The target is a winged helix-turn-helix transcriptional regulator from an Acidobacteriota bacterium.

Target sequence: MVDRYIERVFMALSDETRRGILVLLEGKERAVGEIVANFHLSQPTISRHLSVLREANLVRDERQGQRVIYRLNGDMLSHSMRDFFGKFQQCREEFREKENAESEEAPAESPGPWARNGAENAGSRPAMVAASAG

Starting binder: SSAERKRLEREAFAEVLRDAPEEVRDYFRRLAEEQPELYAAIANGFVGIVIVIDGLEEPVPLEEIRRRLRRFFRRERRLLRRLARASQ

Here is the predicted structure of the unmutated complex.
Amino acid sequence: MVDRYIERVFMALSDETRRGILVLLEGKERAVGEIVANFHLSQPTISRHLSVLREANLVRDERQGQRVIYRLNGDMLSHSMRDFFGKFQQCREEFREKENAESEEAPAESPGPWARNGAENAGSRPAMVAASAG
Amino acid sequence: SSAERKRLEREAFAEVLRDAPEEVRDYFRRLAEEQPELYAAIANGFVGIVIVIDGLEEPVPLEEIRRRLRRFFRRERRLLRRLARASQ
């Protein structure tokens, strides 16, 4: 089950322009004009994308004099990813609370979010392609 | 077009899912049946996640998207630790 807030995050990330804006903001905050200069789109169009990102809490804006500065909201992206991956792992283990020391085919799984249980796999793991947990 | 690109992204996501564990495949199969618009958003959103996390410049070739999605799912645990640390 995916709640409304997580849905909004995925919708925001489904558009290539909005993804490009987020990549541009990694590591550096920018004024709207700087963002616009990196795309061949009008300022109103970019501002609409920024509003969608802001509504999803993926970015924050601050006024700095006459300029509005945008930056990533890193806490929100991390939170959304953790919640979503928890749903993938609930049948095997979640990512930190329970664990089983061994290489069980279960938890740690070395490997991926869809890993069967945890560790897994005995020596196999990971990978889905590996079918280690089959 | 943008709509065609989104469809191709969803096909790439579905292809990667075929190699996923049964529980993951079952989850997305049910989602696609019960809430197809939400499934589409999530599939395109996962492509967006790997593009953003890896800092890729669009347009990204679909073969690269498939490769990144496979790698992301294999390494999700490492990525989750990094993301969890950032949330503290």

All structures and binding outcomes here are computer predictions, not laboratory measurements.

Problem: The first parent, the starting binder, takes L56→V, F73→R and A86→L. Loop residue L56 grazes target V23, while F73 (helix 4) and A86 (loop) have no lasting partner. How does this design fare?

Solution: It ranks far lower, and the parent stays. No reliable complex emerges, and the few old contacts do not explain why.

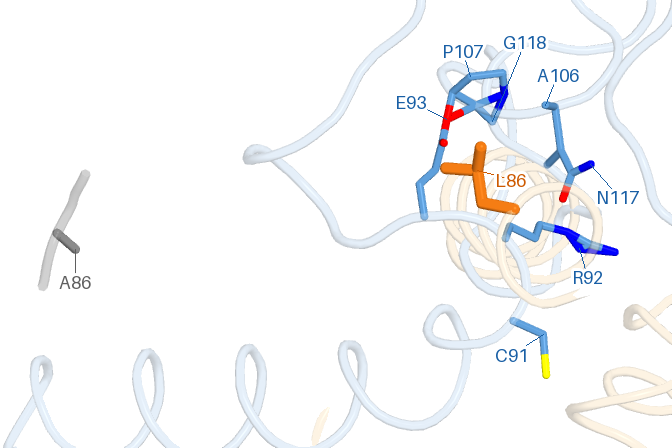
A86→L overlaid on the parent's pose near target C91, R92 and E93, with the old side chain gray, the new one orange and target residues blue. Dashes in these pictures mark polar contacts in a single prediction; the text counts only contacts that most of the models share.

Problem: L56→V is paired with K6→R in helix 1 and I51→A in helix 3. K6 brushes target S14 and D15, and I51 brushes target R19 and V23. What follows?

Solution: The combination is predicted to be very harmful and is dropped. The binder has no dependable placement, and no single swap can be blamed.

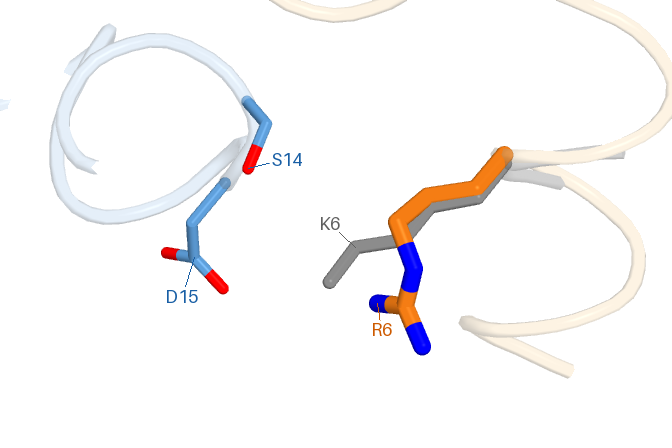
K6→R overlaid on the parent's pose beside target S14 and D15.

Problem: A41 in helix 3 rests on target M11. In the loop, G55 skims target V23 and E26, and L56 skims target V23. What do A41→L, G55→F and L56→W do?

Solution: The design ranks lower and is set aside. L41 adds target E7, F55 lies against target E26 and L72, and W56 remains marginal. The binder also moves, so the extra bulk may disturb its fit.

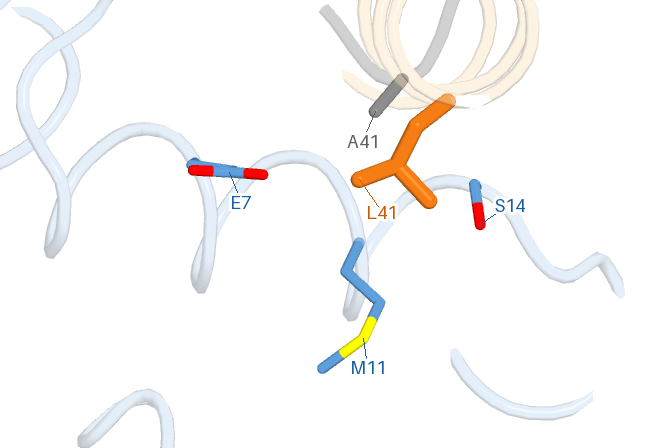
A41→L with target E7, M11 and S14.

Problem: V52 in helix 3 sits against target R19 and L22, whereas R74 (helix 4) and S87 (loop) make no regular contact. Are V52→N, R74→L and S87→K favorable?

Solution: They are computed to be strongly unfavorable, so the parent remains. No trustworthy complex forms. Polar asparagine plausibly suits the greasy target L22 poorly, though the other swaps may contribute.

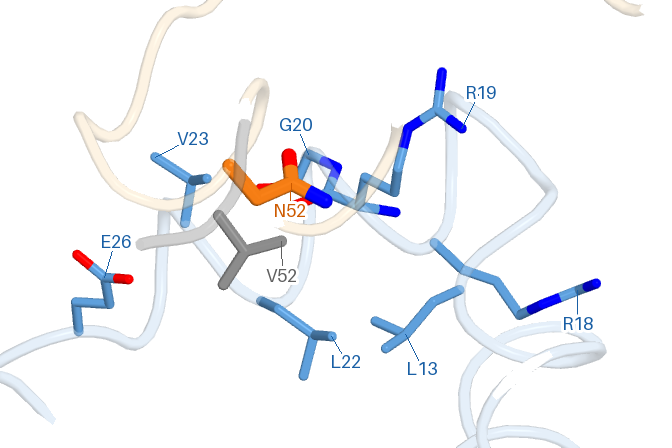
V52→N overlaid on the parent's pose near target R19, L22 and V23.

Problem: In helix 5, E76 leans on target F85 and P113, and R81 has no fixed partner; neither does loop residue Q88. What comes of E76→D, R81→A and Q88→D?

Solution: This design is predicted to bind far better and becomes the parent. A81 meets target F95, D76 only grazes target M81 and F85, and D88 stays free. As the binder resettles, its P21 and E22 reach target Q90, the latter through a backbone hydrogen bond, and its E23 reaches target F88. Shorter side chains may let helix 5 seat better, but no swap is isolated.

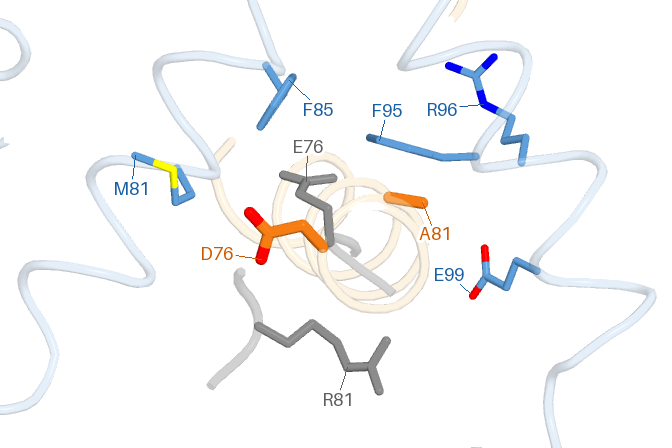
E76→D and R81→A near target M81, F85 and F95, with the old binder overlaid on the new pose.

Problem: V47 (helix 3) lightly touches target R19, F72 (helix 4) rests on target M81, and R78 (helix 5) grazes target E102. How do V47→W, F72→M and R78→L compare?

Solution: They rank far lower and are discarded. W47 gains nothing, M72 and L78 lose hold, and binder L83 leaves target R82 as the complex rearranges. Helix 4 may need the broad ring of F72.

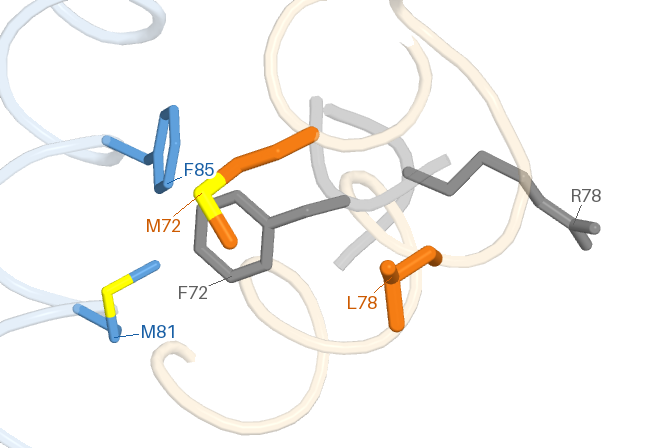
R78→L and F72→M with target M81 and F85, the old binder overlaid on the new pose.

Problem: I53 in helix 3 contacts target P113, R77 in helix 5 skims target E94, and loop residue D88 is unengaged. What is the effect of I53→M, R77→Y and D88→Q?

Solution: The set is predicted to be helpful, making this the new parent. M53 lies against target L77 and S78. Y77 meets target F85 and C91 and hydrogen-bonds to target E94, while Q88 stays free. In the adjusted pose, binder V52 gains target L77, and binder L80 makes a backbone hydrogen bond to target R82. Tyrosine probably fits because it offers both a nonpolar ring and a hydroxyl, though the credit is shared.

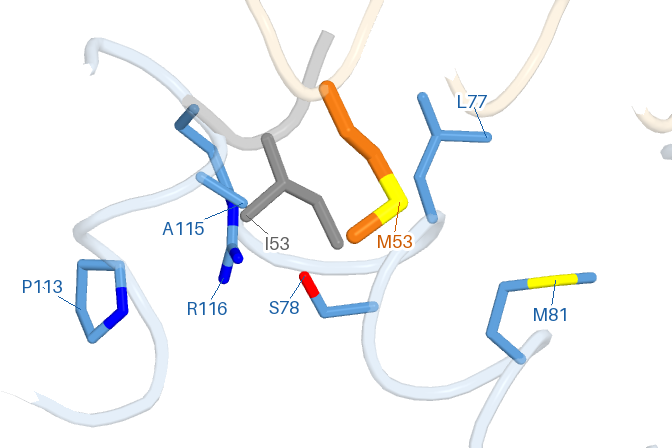
I53→M with target L77, S78, M81 and P113.

Problem: D26 in helix 2 has no partner. N44 in helix 3 touches target S14 and makes a backbone hydrogen bond to target R19. Loop residue R85 forms a salt bridge with target E99 but lies near the like-charged target R82. What do D26→E, N44→W and R85→E bring?

Solution: Predicted binding is much weaker, and the parent is kept. E26 stays free, W44 retains both contacts, and E85 pairs with target R96 instead. The binder shifts, parting its V24 from target F85 and its V52 from target L77. The new salt bridge apparently cannot repay the lost nonpolar contact.

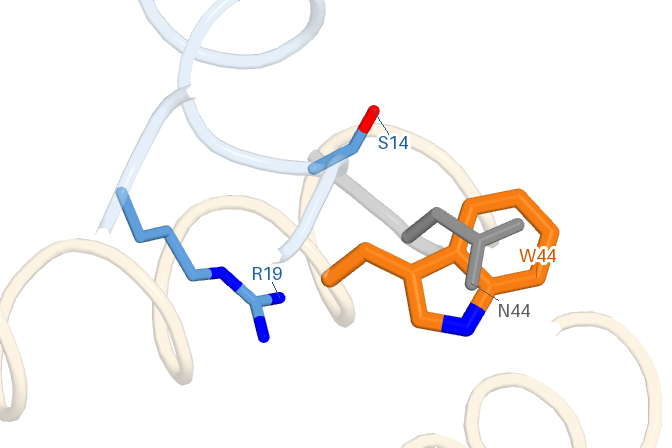
N44→W with target S14 and R19.

Problem: N44→W and R85→E now accompany A41→S, at a helix 3 position that brushes target F10, M11 and S14. Where does this design rank?

Solution: It ranks far below the parent, which stays. S41 remains peripheral, W44 loses the hydrogen bond, and E85 finds no partner. Binder V24 and V52 suffer the same losses as before. The repeated pair of swaps is the likely cause, but its members cannot be separated.

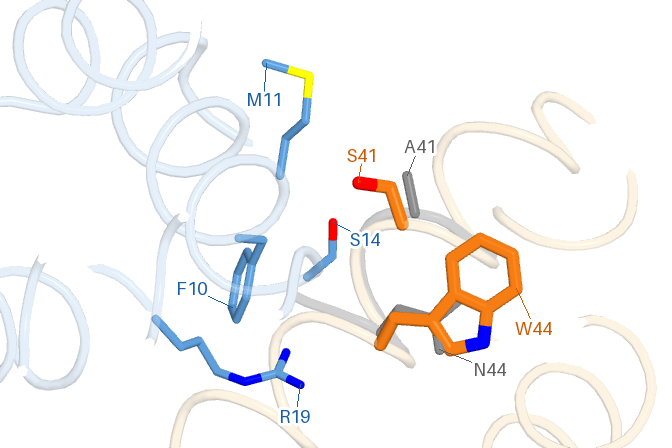
N44→W and A41→S with target F10, M11, S14 and R19.

Problem: In helix 3, I42 contacts target F10, and V52 contacts target R19, L22 and L77. L80 in helix 5 nestles against target S78, M81 and R82. What happens with I42→M, V52→A and L80→F?

Solution: The design is computed to be highly unfavorable and is dropped. It yields no credible complex, perhaps because reshaping several nonpolar anchors spoils a close fit.

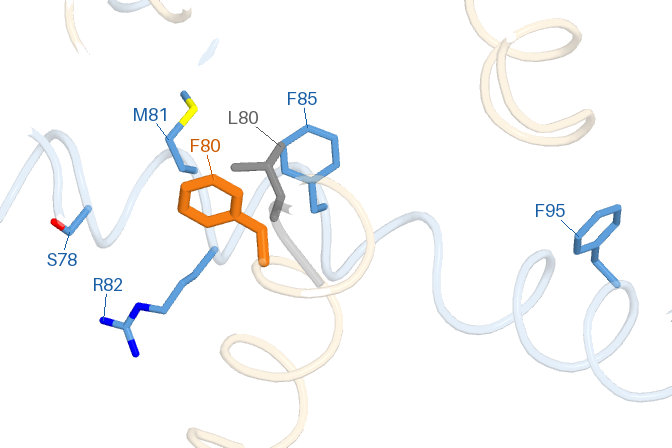
L80→F with target S78, M81, R82 and F85.

Problem: F28 (helix 2) rests on target F84, G48 (helix 3) grazes target L13 and R19, and L83 (loop) meets target S78. How do F28→V, G48→L and L83→R fare?

Solution: They rank much lower, leaving the parent in place. The binder's position becomes uncertain. Losing an aromatic contact, crowding the glycine site or adding a charge could each be responsible.

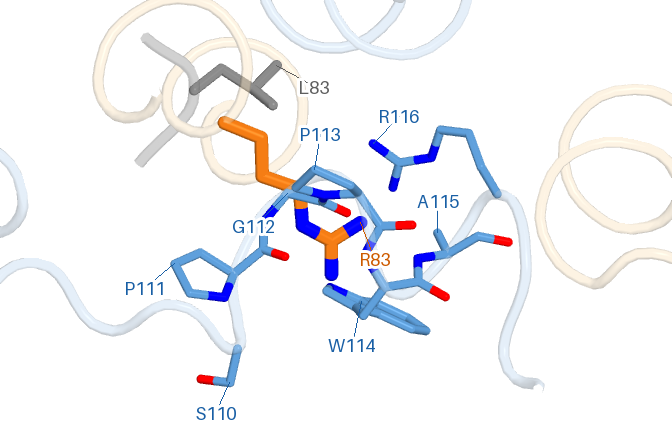
L83→R overlaid on the parent's pose near target P113, W114 and R116.

Problem: V52 holds target R19, L22 and L77, Y77 holds target F85, C91 and E94, and neighboring R78 also touches target E94. What results from V52→I, Y77→R and R78→E?

Solution: The design is predicted to bind far worse and is not kept. The binder moves, I52 trades target L22 and L77 for W114, and R77 and E78 both disengage. Loss of the tyrosine ring probably matters, and E78 may be repelled by target E94.

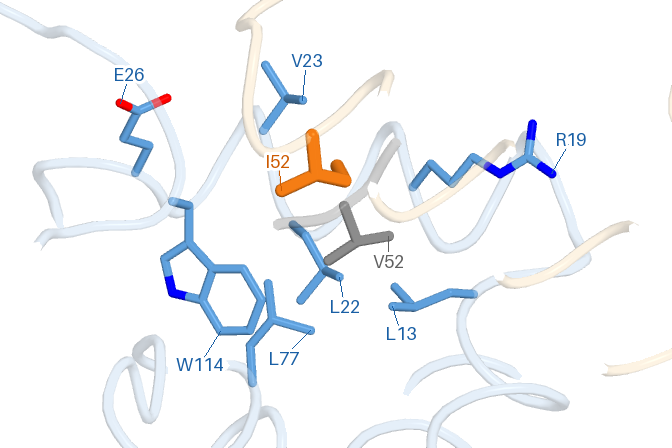
V52→I with target R19, L22, L77 and W114.

Problem: Y77→R is combined with N44→S and F72→L. N44 meets target S14 and R19, while F72 and Y77 share target F85. What is the outcome?

Solution: The swaps are predicted to be very harmful, and the parent stands. S44 preserves its contacts, but L72 moves to target M81 and R77 again has no partner. Binder E23 and L80 lose hydrogen bonds. Removing both rings from target F85 is a plausible cause.

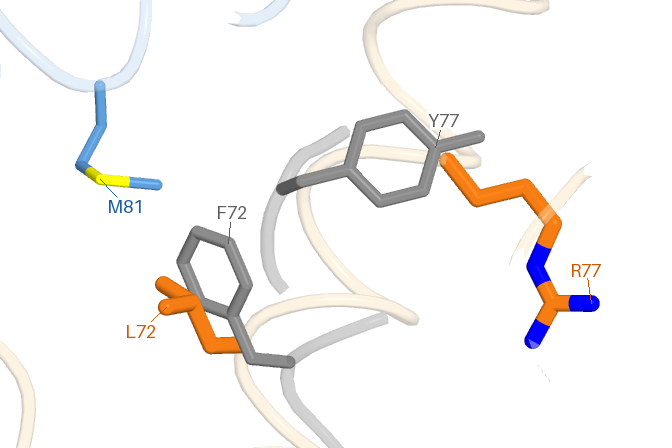
Y77→R and F72→L with target M81, the old binder overlaid on the new pose.

Problem: In helix 3, L38 skims target E7 and M53 lies against target L77 and S78, while loop residue Q88 is free. What do L38→A, M53→I and Q88→N do?

Solution: This design ranks lower and is left behind. A38 and N88 change little, but I53 loses contact. With the binder displaced, its V52 leaves target L77 and its Y77 loses the hydrogen bond to target E94. Unbranched methionine may reach this patch more easily than isoleucine.

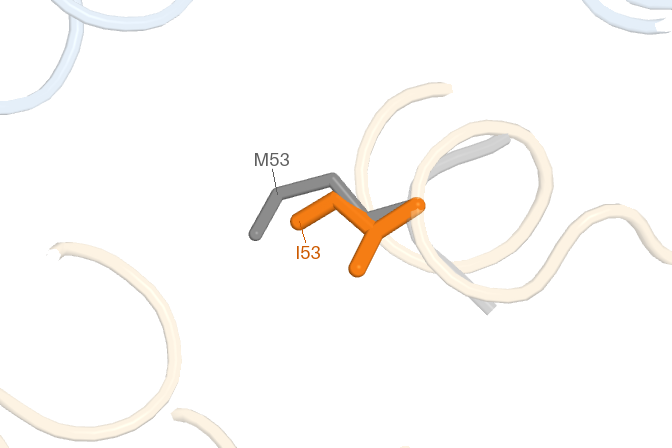
M53→I with the old binder overlaid on the new pose, and no target residue near enough to draw.

Problem: V24 in helix 2 sits against target F85 and F88. In helix 5, D76 touches target W114, and Y77 touches target F85, C91 and E94. How do V24→I, D76→N and Y77→L affect binding?

Solution: Binding is predicted to be much weaker, so the parent is retained. I24 disengages, N76 moves to target F85, L77 moves to target W114, and binder L80 loses target M81 and R82. A nonpolar side chain alone seems unable to replace the tyrosine, although the other swaps cloud the comparison.

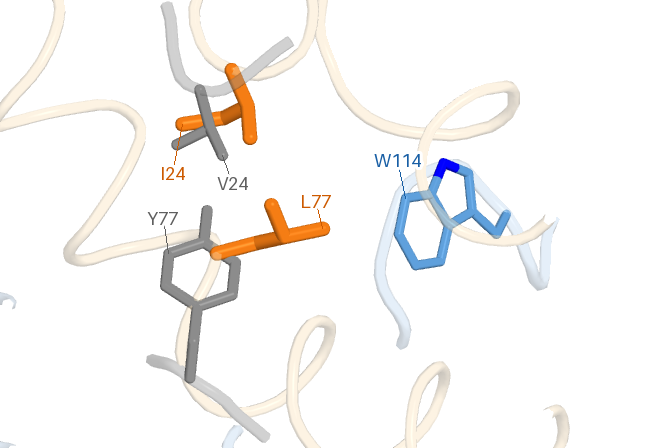
Y77→L and V24→I with target W114, the old binder overlaid on the new pose.

Problem: Loop residue L56 grazes target V23. In helix 5, A81 meets target F95 and binder R82 meets target E102. What follows from L56→Y, A81→M and R82→I?

Solution: The design ranks far lower and is discarded. Y56 and I82 find no partner, M81 lands on target R82 and F85, and binder V52 slips off target L22 and L77. Like the earlier arginine, methionine may be too long for position 81.

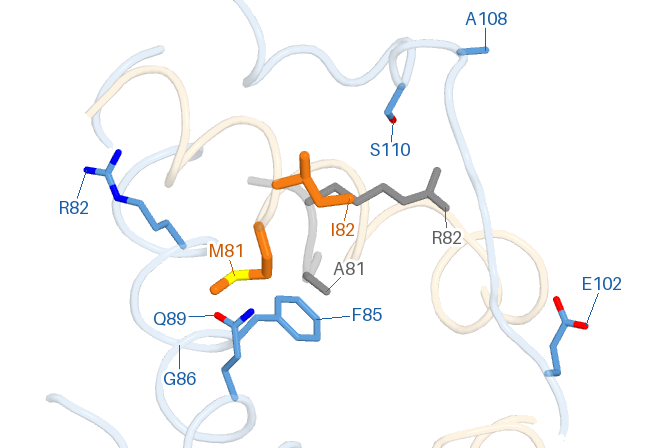
R82→I and A81→M near target R82, F85 and E102.

The best design overall carries I53→M, E76→D, R77→Y and R81→A. It ranks far higher than the start, and its interface is predicted with confidence.

Final binder: SSAERKRLEREAFAEVLRDAPEEVRDYFRRLAEEQPELYAAIANGFVGIVIVMDGLEEPVPLEEIRRRLRRFFRRDYRLLARLARASQ

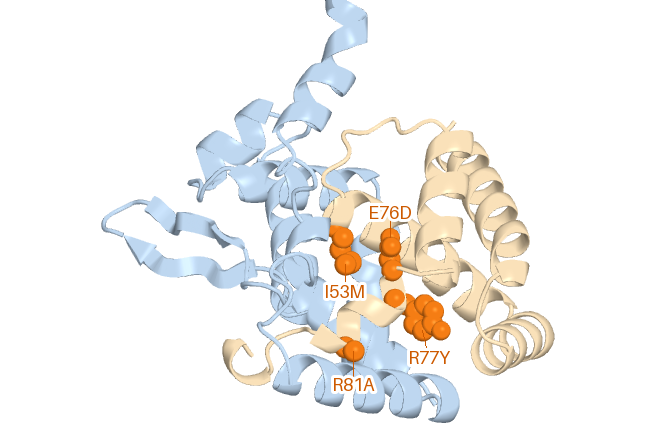
The final complex, with the target pale blue, the binder pale orange and side chains that differ from the start as orange spheres.

The predictions favor a broad nonpolar interface. Binder I42, F46, I49, V52 and M53 cover target F10, L13, L22 and L77. Binder V24, Y27, F28, F46, F72 and F73 gather around target F84, F85 and F88. In helix 5, the favored pattern is a short aspartate at 76, tyrosine at 77 to span target F85 and E94, leucine at 80 against target M81, and a small alanine at 81 beside target F95. Salt bridges complete the fit, from binder E9 and E58 to target R19 and from binder R85 to target E99.

Because swaps came in groups, each warning is tentative. The predictions disfavor replacing V52 or Y77, removing the rings at 28 or 72, reversing the charges at 78 or 85, and adding bulk at 44, 48, 56 or 81.